# Side-chain changes in a nanobody designed against an archaeal ABC transporter

The target is the ATP-binding protein of an archaeal ABC transporter, or possibly one domain of it: MAALIDVRDIVFSYGSSTILNNVSMEAPDGQFVAVIGPSGCGKSTLLRIIAGLIKPNSGVVLYSGKEVTAPIRDMSFVFQDFALLPWLTNRENVELGLYNFDLTDDEKEAKANEMLGRMGLGGFEESYPNALSGGMKQRVGIARAIISSPRVLLMDEPFSSLDALTAESLRSEVMEMLLNKDISVNCIVMITHNVEEAVEMADRIVVLSDKPSVVKGVKEVTLKRPRNTHSRDFVRVMDEVYGMLTRKAGTA

The starting binder is a nanobody (VHH): QVQLQESGGGLVQAGGSLRLSCAASGYTFGIYNMGWYRQAPGKEREFVAAILFNGPTAYADSVKGRFTISRDNAKNTVYLQMNSLKPEDTAVYYCAASDMDSPNPDYWGQGTQVTVSS

Predicted starting complex, target first:
Amino acid sequence: MAALIDVRDIVFSYGSSTILNNVSMEAPDGQFVAVIGPSGCGKSTLLRIIAGLIKPNSGVVLYSGKEVTAPIRDMSFVFQDFALLPWLTNRENVELGLYNFDLTDDEKEAKANEMLGRMGLGGFEESYPNALSGGMKQRVGIARAIISSPRVLLMDEPFSSLDALTAESLRSEVMEMLLNKDISVNCIVMITHNVEEAVEMADRIVVLSDKPSVVKGVKEVTLKRPRNTHSRDFVRVMDEVYGMLTRKAGTA
Amino acid sequence: QVQLQESGGGLVQAGGSLRLSCAASGYTFGIYNMGWYRQAPGKEREFVAAILFNGPTAYADSVKGRFTISRDNAKNTVYLQMNSLKPEDTAVYYCAASDMDSPNPDYWGQGTQVTVSS
Repeated sequence: MAALIDVRDIVFSYGSSTILNNVSMEAPDGQFVAVIGPSGCGKSTLLRIIAGLIKPNSGVVLYSGKEVTAPIRDMSFVFQDFALLPWLTNRENVELGLYNFDLTDDEKEAKANEMLGRMGLGGFEESYPNALSGGMKQRVGIARAIISSPRVLLMDEPFSSLDALTAESLRSEVMEMLLNKDISVNCIVMITHNVEEAVEMADRIVVLSDKPSVVKGVKEVTLKRPRNTHSRDFVRVMDEVYGMLTRKAGTA
Repeated sequence: QVQLQESGGGLVQAGGSLRLSCAASGYTFGIYNMGWYRQAPGKEREFVAAILFNGPTAYADSVKGRFTISRDNAKNTVYLQMNSLKPEDTAVYYCAASDMDSPNPDYWGQGTQVTVSS
């Protein structure tokens, strides 16, 4: 009722290998939630369960009070390695976000070209993904994800394949689009291993343990945006989150 | 470890139809993009159709309007409905799977022969 996304008591195993061990968390409407944890923990599995792509062994995900049992149109994905189809042009890749929309081919083309222009990719519409830098590929991926006007954006390590300067630029642009209400997205769940990224972008940080993953703690980030990554307060929040990551599960 | 098994191939006259099926086994079928590829004798394997984990489809130009890809996640099965078949469609057809975040197939079926006679 209070949370837009409500993850309740999720257990998930691949055969005898438990990945998630009774994980609960909430993502309220209007918030950016980051999920962090050790490399190779159940972060990506959790995100896919939230999306209705993987059925948990037990527990439930609720979206606006309704159980998620299959993919829903209100949720879109941004992938670590872009997930662009190499035989499609950049415009055609963006048009995939308009699947099942009651639009003509010409209308889809116009919307995709407009979105690419908004992402700084004017002139690249008819090029293919292999002509693009990693930062440009991720901009196409973001365009594809937001063109359907989703309420929720699910991001799987969205900046980790990018060099540091490109990643910083893209993070700033994403935050600007959200803060200026330039896009429909009002709730984000982002998985990342990068603590600084989480503290820079998120309202709430959920910390997972190593597999079998449990929630070690939740940190509310009350720093005003835009955040100064060199400020004393920012560093203090980072230290708190690092402390949560290094503690044994159940000692918090 | 996804295992893929195609069925439904055979001999058909030009203008006819066939429906290929690909049964997938393994965990978490819903996270895979599924596709069909084909290889004629002496030619490279070529893309035919794909259906993404969340529903979007894409087709090679040579088959648009004639072929339809679909999936049934409850049955872990992907289908290729092939209508208005031409002799040029003669090939071994392969089912392929890739994780939702990968454009390239990670897993391949053994293939099923489709032969279109004139």

Residues are numbered sequentially along each chain, without an antibody numbering scheme. The site on the target is largely hydrophobic. It includes R48, E92 and L96 in helices, F77 and F79 in strands, and loops bearing G52 to I54, P71, A83 to L88 and Y99. Initially, the binder's CDR1 lies against target L53 and I54, its CDR2 spans the surface from L53 to Y99, and its CDR3 meets R48, F77 and F79.

All structures and shifts in binding described here come from computation, not experiment. Each trial is compared with the reference, the best design up to that point.

## 1. N54F

With N54F in CDR2, the binder is predicted to bind more weakly. The asparagine has no steady partner, and the phenylalanine only grazes target L96 and Y99, while binder T28 loses its packing against target I54. The ring apparently finds too little surface to offset that loss. The starting design remains the reference.

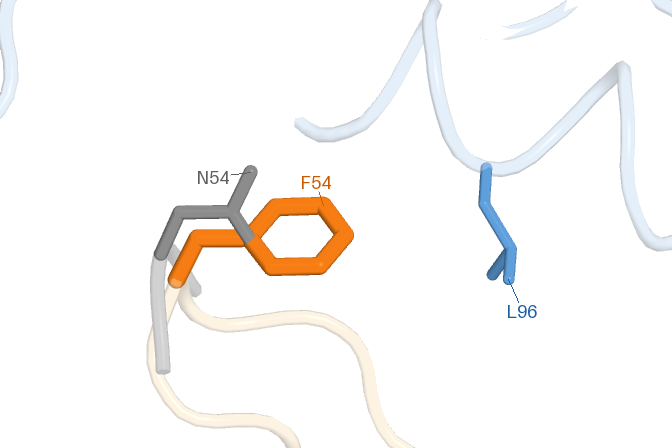
N54F beside target L96, with the old side chain in gray, the new one in orange and target residues in blue. Throughout, dashed lines are the polar contacts of just the one model drawn; a bond that most other predictions lack is treated as absent in the text.

## 2. L52S

L52S, also in CDR2, is predicted to diminish binding greatly. The leucine rests against target L85, whereas the serine variant cannot be placed on the target with confidence. A small polar side chain probably cannot replace this hydrophobic contact, and the change is dropped.

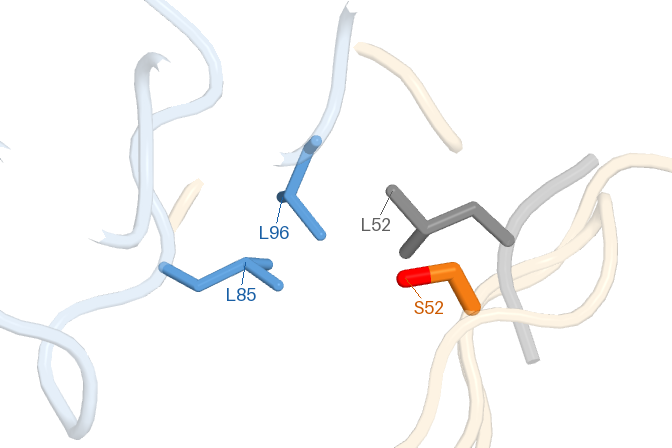
L52S with target L85 and L96.

## 3. P56Y and P103L

Combining P56Y in CDR2 with P103L in CDR3 makes the modelled interaction much weaker. In the reference, binder P56 packs against target L96 and Y99, and binder P103 brushes target L84, P86 and W87. Replacing prolines alters backbone freedom as well as bulk, but the variant has no reliable pose, and neither change can be singled out. Neither is kept.

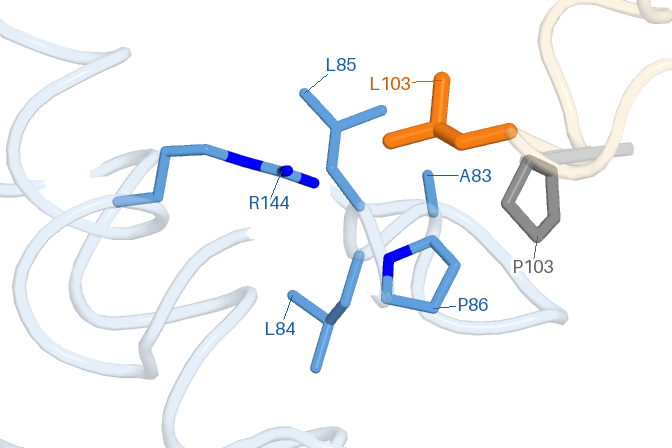
P103L beside target A83 to P86 and R144.

## 4. A58V and D101Y

A58V in CDR2 and D101Y in CDR3 together give a design predicted to bind far more weakly. Binder A58 lightly touches target W87 and L88. Binder D101 forms a salt bridge with target R48 and packs on F79, close to the negatively charged D156. Both replacements are larger and might crowd the interface, although no dependable model of the complex emerges to show this. The reference stands.

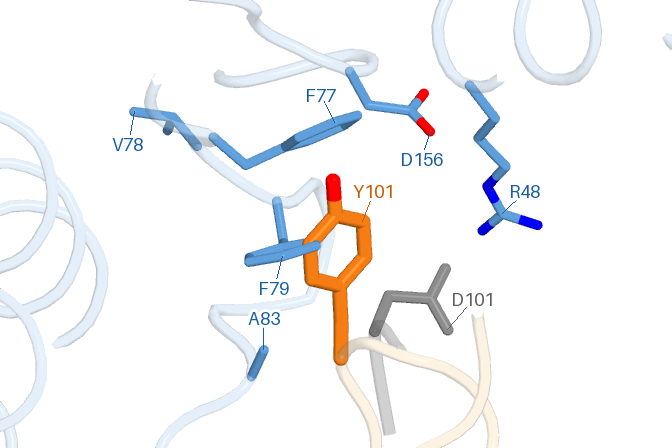
D101Y laid onto the earlier design's pose, among target R48, F77, F79 and D156.

## 5. P56W and T57F

The CDR2 changes P56W and T57F leave predicted binding about the same. The tryptophan retains the proline's packing on target L96 and Y99, extends to G97 and R144, and hydrogen-bonds to the L96 backbone. The phenylalanine lies against target Y99, whereas the threonine only skims L96. Elsewhere, binder Y27 loses contact with target Y14. There is evidently room for large rings here, but the added contacts bring no net gain, and the pair is set aside.

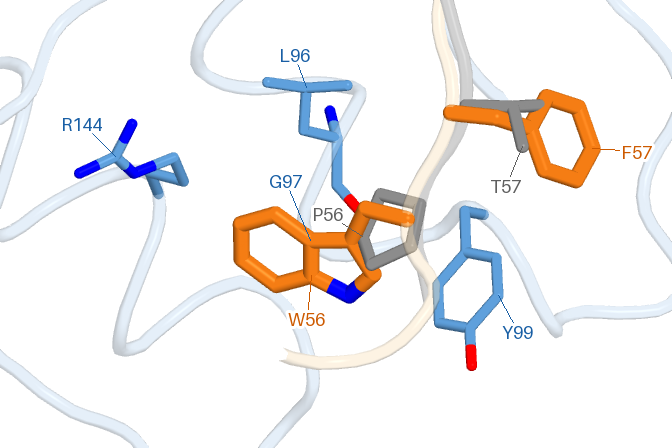
P56W and T57F with target L96, G97, Y99 and R144.

## 6. F53R

The modelled interaction gets much weaker with F53R in CDR2. The phenylalanine packs against target L53 and F79, and with arginine the binder's position becomes uncertain. A positive charge is probably a poor match for these nonpolar side chains, so phenylalanine stays.

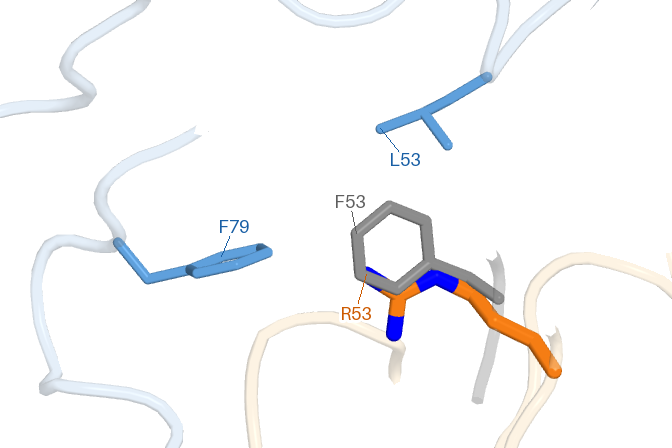
F53R with target L53 and F79.

## 7. P56D

P56D is predicted to diminish binding sharply. The proline lies on target L96 and Y99, while the aspartate variant yields no trustworthy arrangement of the complex. Since tryptophan is tolerated here alongside T57F, the cost of burying a charge is a likelier explanation than the loss of proline itself. The change is discarded.

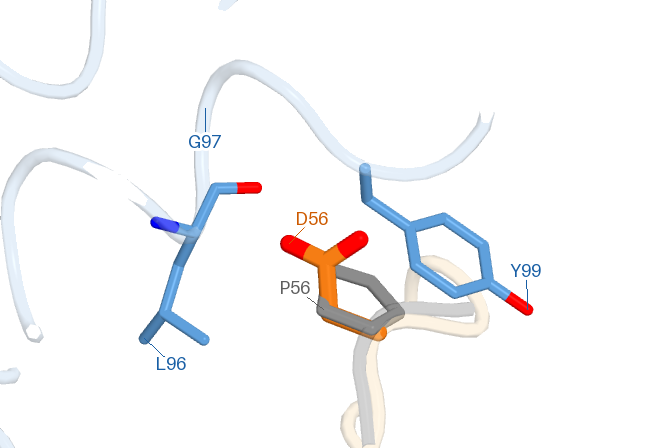
P56D laid onto the earlier design's pose, near target L96, G97 and Y99.

## 8. D101S

Carrying D101S in CDR3, the binder is predicted to bind more tightly. Serine preserves the packing on target F79 and gives up the salt bridge with R48, but it also removes a negative charge from beside target D156. Relief of that repulsion plausibly outweighs the lost bridge. Tyrosine also removes the charge in trial 4, but is much bulkier and comes with A58V. The D101S design becomes the reference.

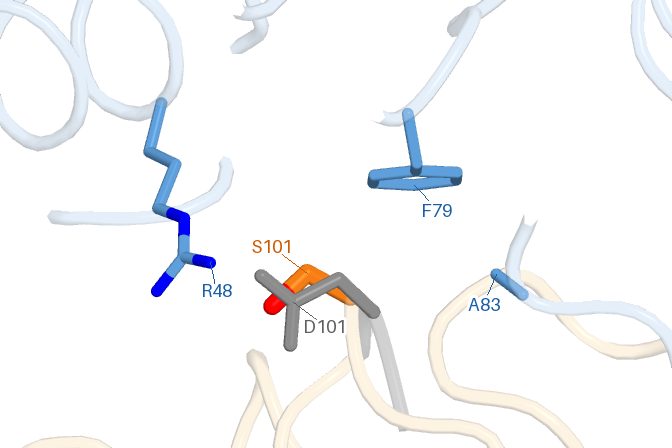
D101S with target R48, F79 and A83.

## 9. G30L and F53Y

G30L in CDR1 and F53Y in CDR2 are jointly predicted to boost binding. The glycine scarcely reaches target L53, whereas leucine packs against both L53 and P71. The tyrosine keeps the phenylalanine's contacts with target L53 and F77, though not with F79. The leucine's added hydrophobic surface is a possible source of the gain, but neither change is tested alone. Both are carried forward.

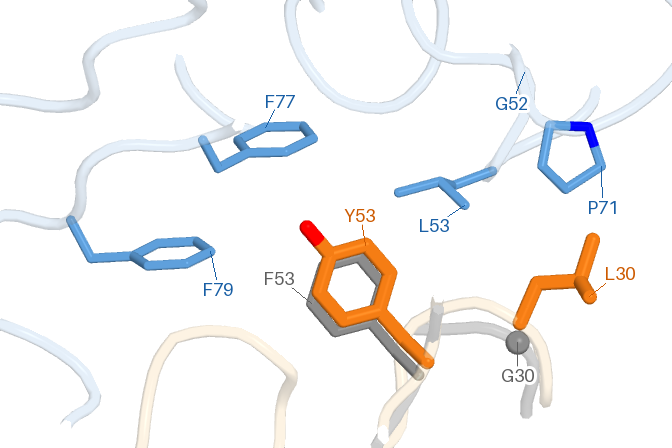
G30L and F53Y with target L53, P71, F77 and F79.

## 10. L52N and S102G

With L52N in CDR2 and S102G in CDR3, the modelled interaction becomes far weaker. The asparagine packs on target L85, which the leucine touches only lightly in this reference, and the glycine loses the serine's slight contact with target A83.

The whole binder also shifts. Its Y27 gains packing on target F12 and a backbone hydrogen bond with K55, and its F29 meets target G52. However, binder I31 leaves target L53 and I54, and binder F47 leaves W87. A polar residue at position 52 may be to blame, as in trial 2, but glycine could also loosen CDR3. The reference is unchanged.

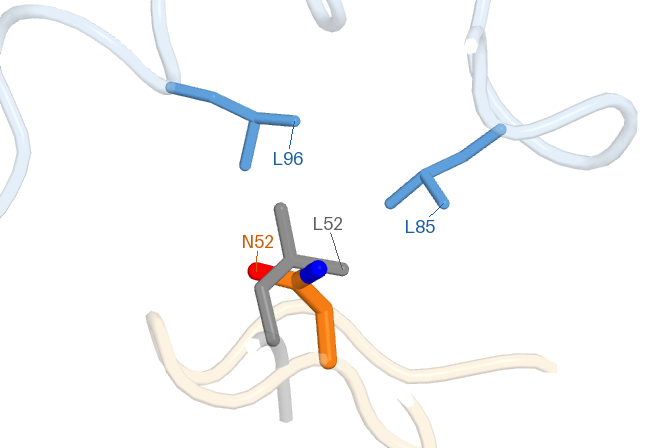
L52N with target L85 and L96.

## 11. P56A and T57A

The modelled interaction gets stronger with P56A and T57A in CDR2. Binder A56 still packs on target L96 and Y99, and A57 only brushes L96. Nearby, binder N54 now packs against target Y99 and gains a backbone hydrogen bond to it, while binder P103 moves from target L85 and P86 to A83. The smaller residues may together let CDR2 settle against Y99. Both changes enter the reference.

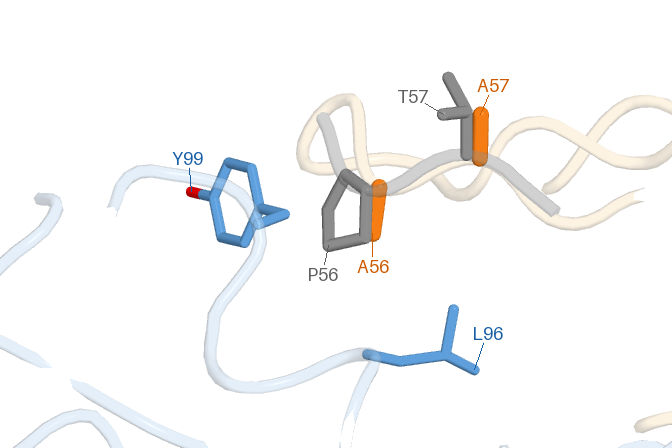
P56A and T57A with target L96 and Y99.

## 12. G55D and P103W

G55D in CDR2 with P103W in CDR3 makes little difference to predicted binding. The aspartate, like the glycine, only just reaches target Y99. The tryptophan packs on target P86 and W87 instead of the proline's partner A83, while binder L52 loses its packing on target L85. These gains and losses may cancel, and the pair is not retained.

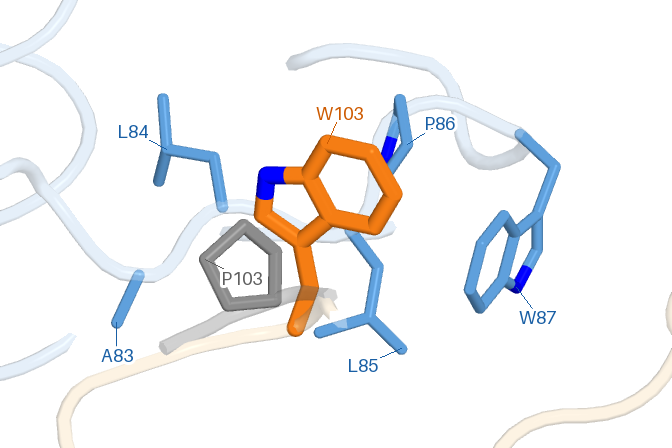
P103W beside the target loop from A83 to W87.

## 13. A56F and S102Q

The design with A56F and S102Q is predicted to bind much more weakly. The phenylalanine adds target G97 to the alanine's contacts with L96 and Y99, and the glutamine, like the serine, skims target A83. Binder N54 no longer packs on target Y99, so the ring may disturb the fit of CDR2. Given the tolerance of tryptophan in trial 5, however, bulk alone is an incomplete explanation, and S102Q may contribute. Both changes are dropped.

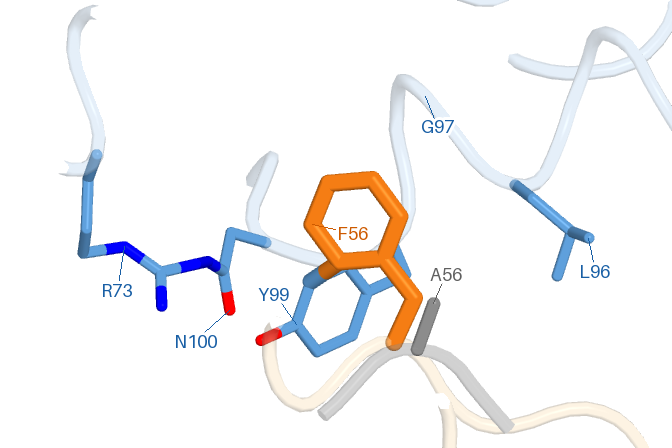
A56F near target L96, G97 and Y99.

## 14. D99I and M100W

In CDR3, D99I and M100W are predicted to diminish binding substantially. The isoleucine loses the aspartate's salt bridge with target R48 and finds no steady partner. The tryptophan keeps the methionine's packing on target R48, L53 and F79, but misses F77. CDR1 rearranges too: binder I31 leaves target L53 and I54, while binder F29 meets target Y14 and I54, and binder Y32 meets F79. The cost could come from the lost bridge, from a rigid ring replacing a flexible chain, or from both. The reference is kept.

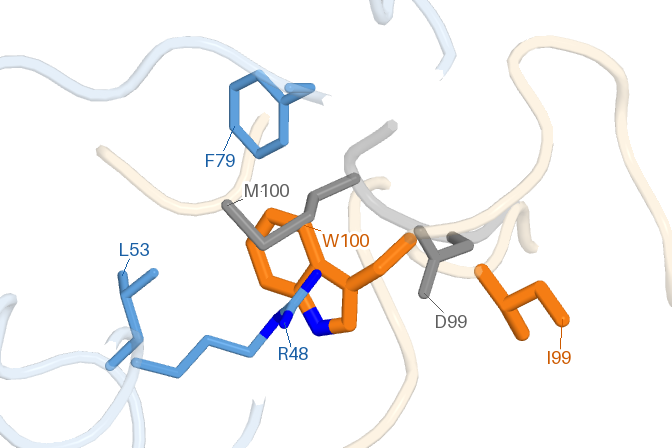
D99I and M100W with target R48, L53 and F79, the old binder laid onto the new pose.

## 15. L52F and A56I

L52F and A56I make the modelled interaction far weaker. The phenylalanine reaches target L96 as well as the leucine's partner L85, and the isoleucine keeps the alanine's contacts with L96 and Y99. Yet binder N54 loses its backbone hydrogen bond to target Y99, and binder A58 comes off target L88. Together, the larger side chains may lift CDR2 away from the surface. Neither is adopted.

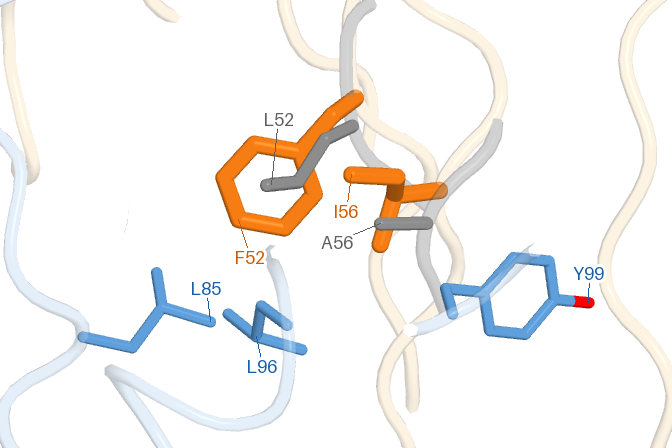
L52F and A56I with target L85, L96 and Y99.

## The resulting design and the needs of the site

The best design is that of trial 11, carrying G30L, F53Y, P56A, T57A and D101S: QVQLQESGGGLVQAGGSLRLSCAASGYTFLIYNMGWYRQAPGKEREFVAAILYNGAAAYADSVKGRFTISRDNAKNTVYLQMNSLKPEDTAVYYCAASDMSSPNPDYWGQGTQVTVSS

It is predicted to bind far more tightly than the starting nanobody, and its interface is modelled with confidence. The L30 packing seen in trial 9 is not among its main contacts, which leaves that residue's role uncertain.

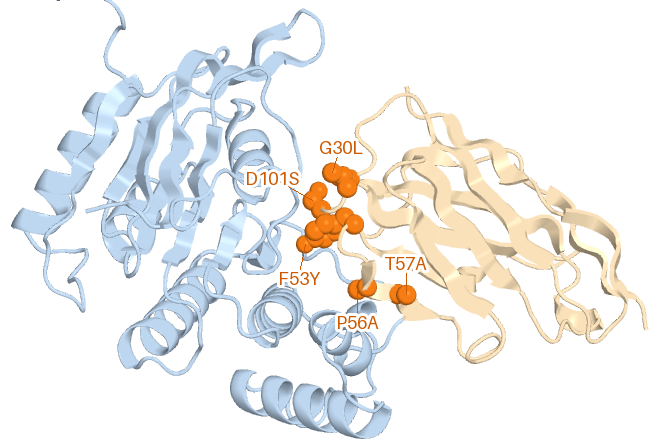
The final complex, with the target in pale blue, the binder in pale orange and the side chains that differ from the start as orange spheres.

The predictions favor a closely fitting, mostly hydrophobic binder surface. Binder I31 covers target L53 and I54, and an uncharged aromatic at position 53 also meets target L53. Flexible M100 lies across target R48, L53, F77 and F79, and framework Y37 and F47 pack on target W87. Leucine is the preferred residue at binder position 52, against target L85. Alanines at 56 and 57 are favored as a pair, with A56 on target L96 and Y99 and binder N54 engaging Y99.

Among charged positions, the models favor retaining binder D99 opposite target R48 and placing a small neutral residue at 101, near target D156. Binder D61 remains close to the like-charged target E92, with untested effect. The predictions argue against arginine at binder position 53, aspartate at 56 and polar residues at 52. They also discourage enlarging side chains merely to add contacts, especially where this accompanies the loss of existing packing in CDR1 or CDR2.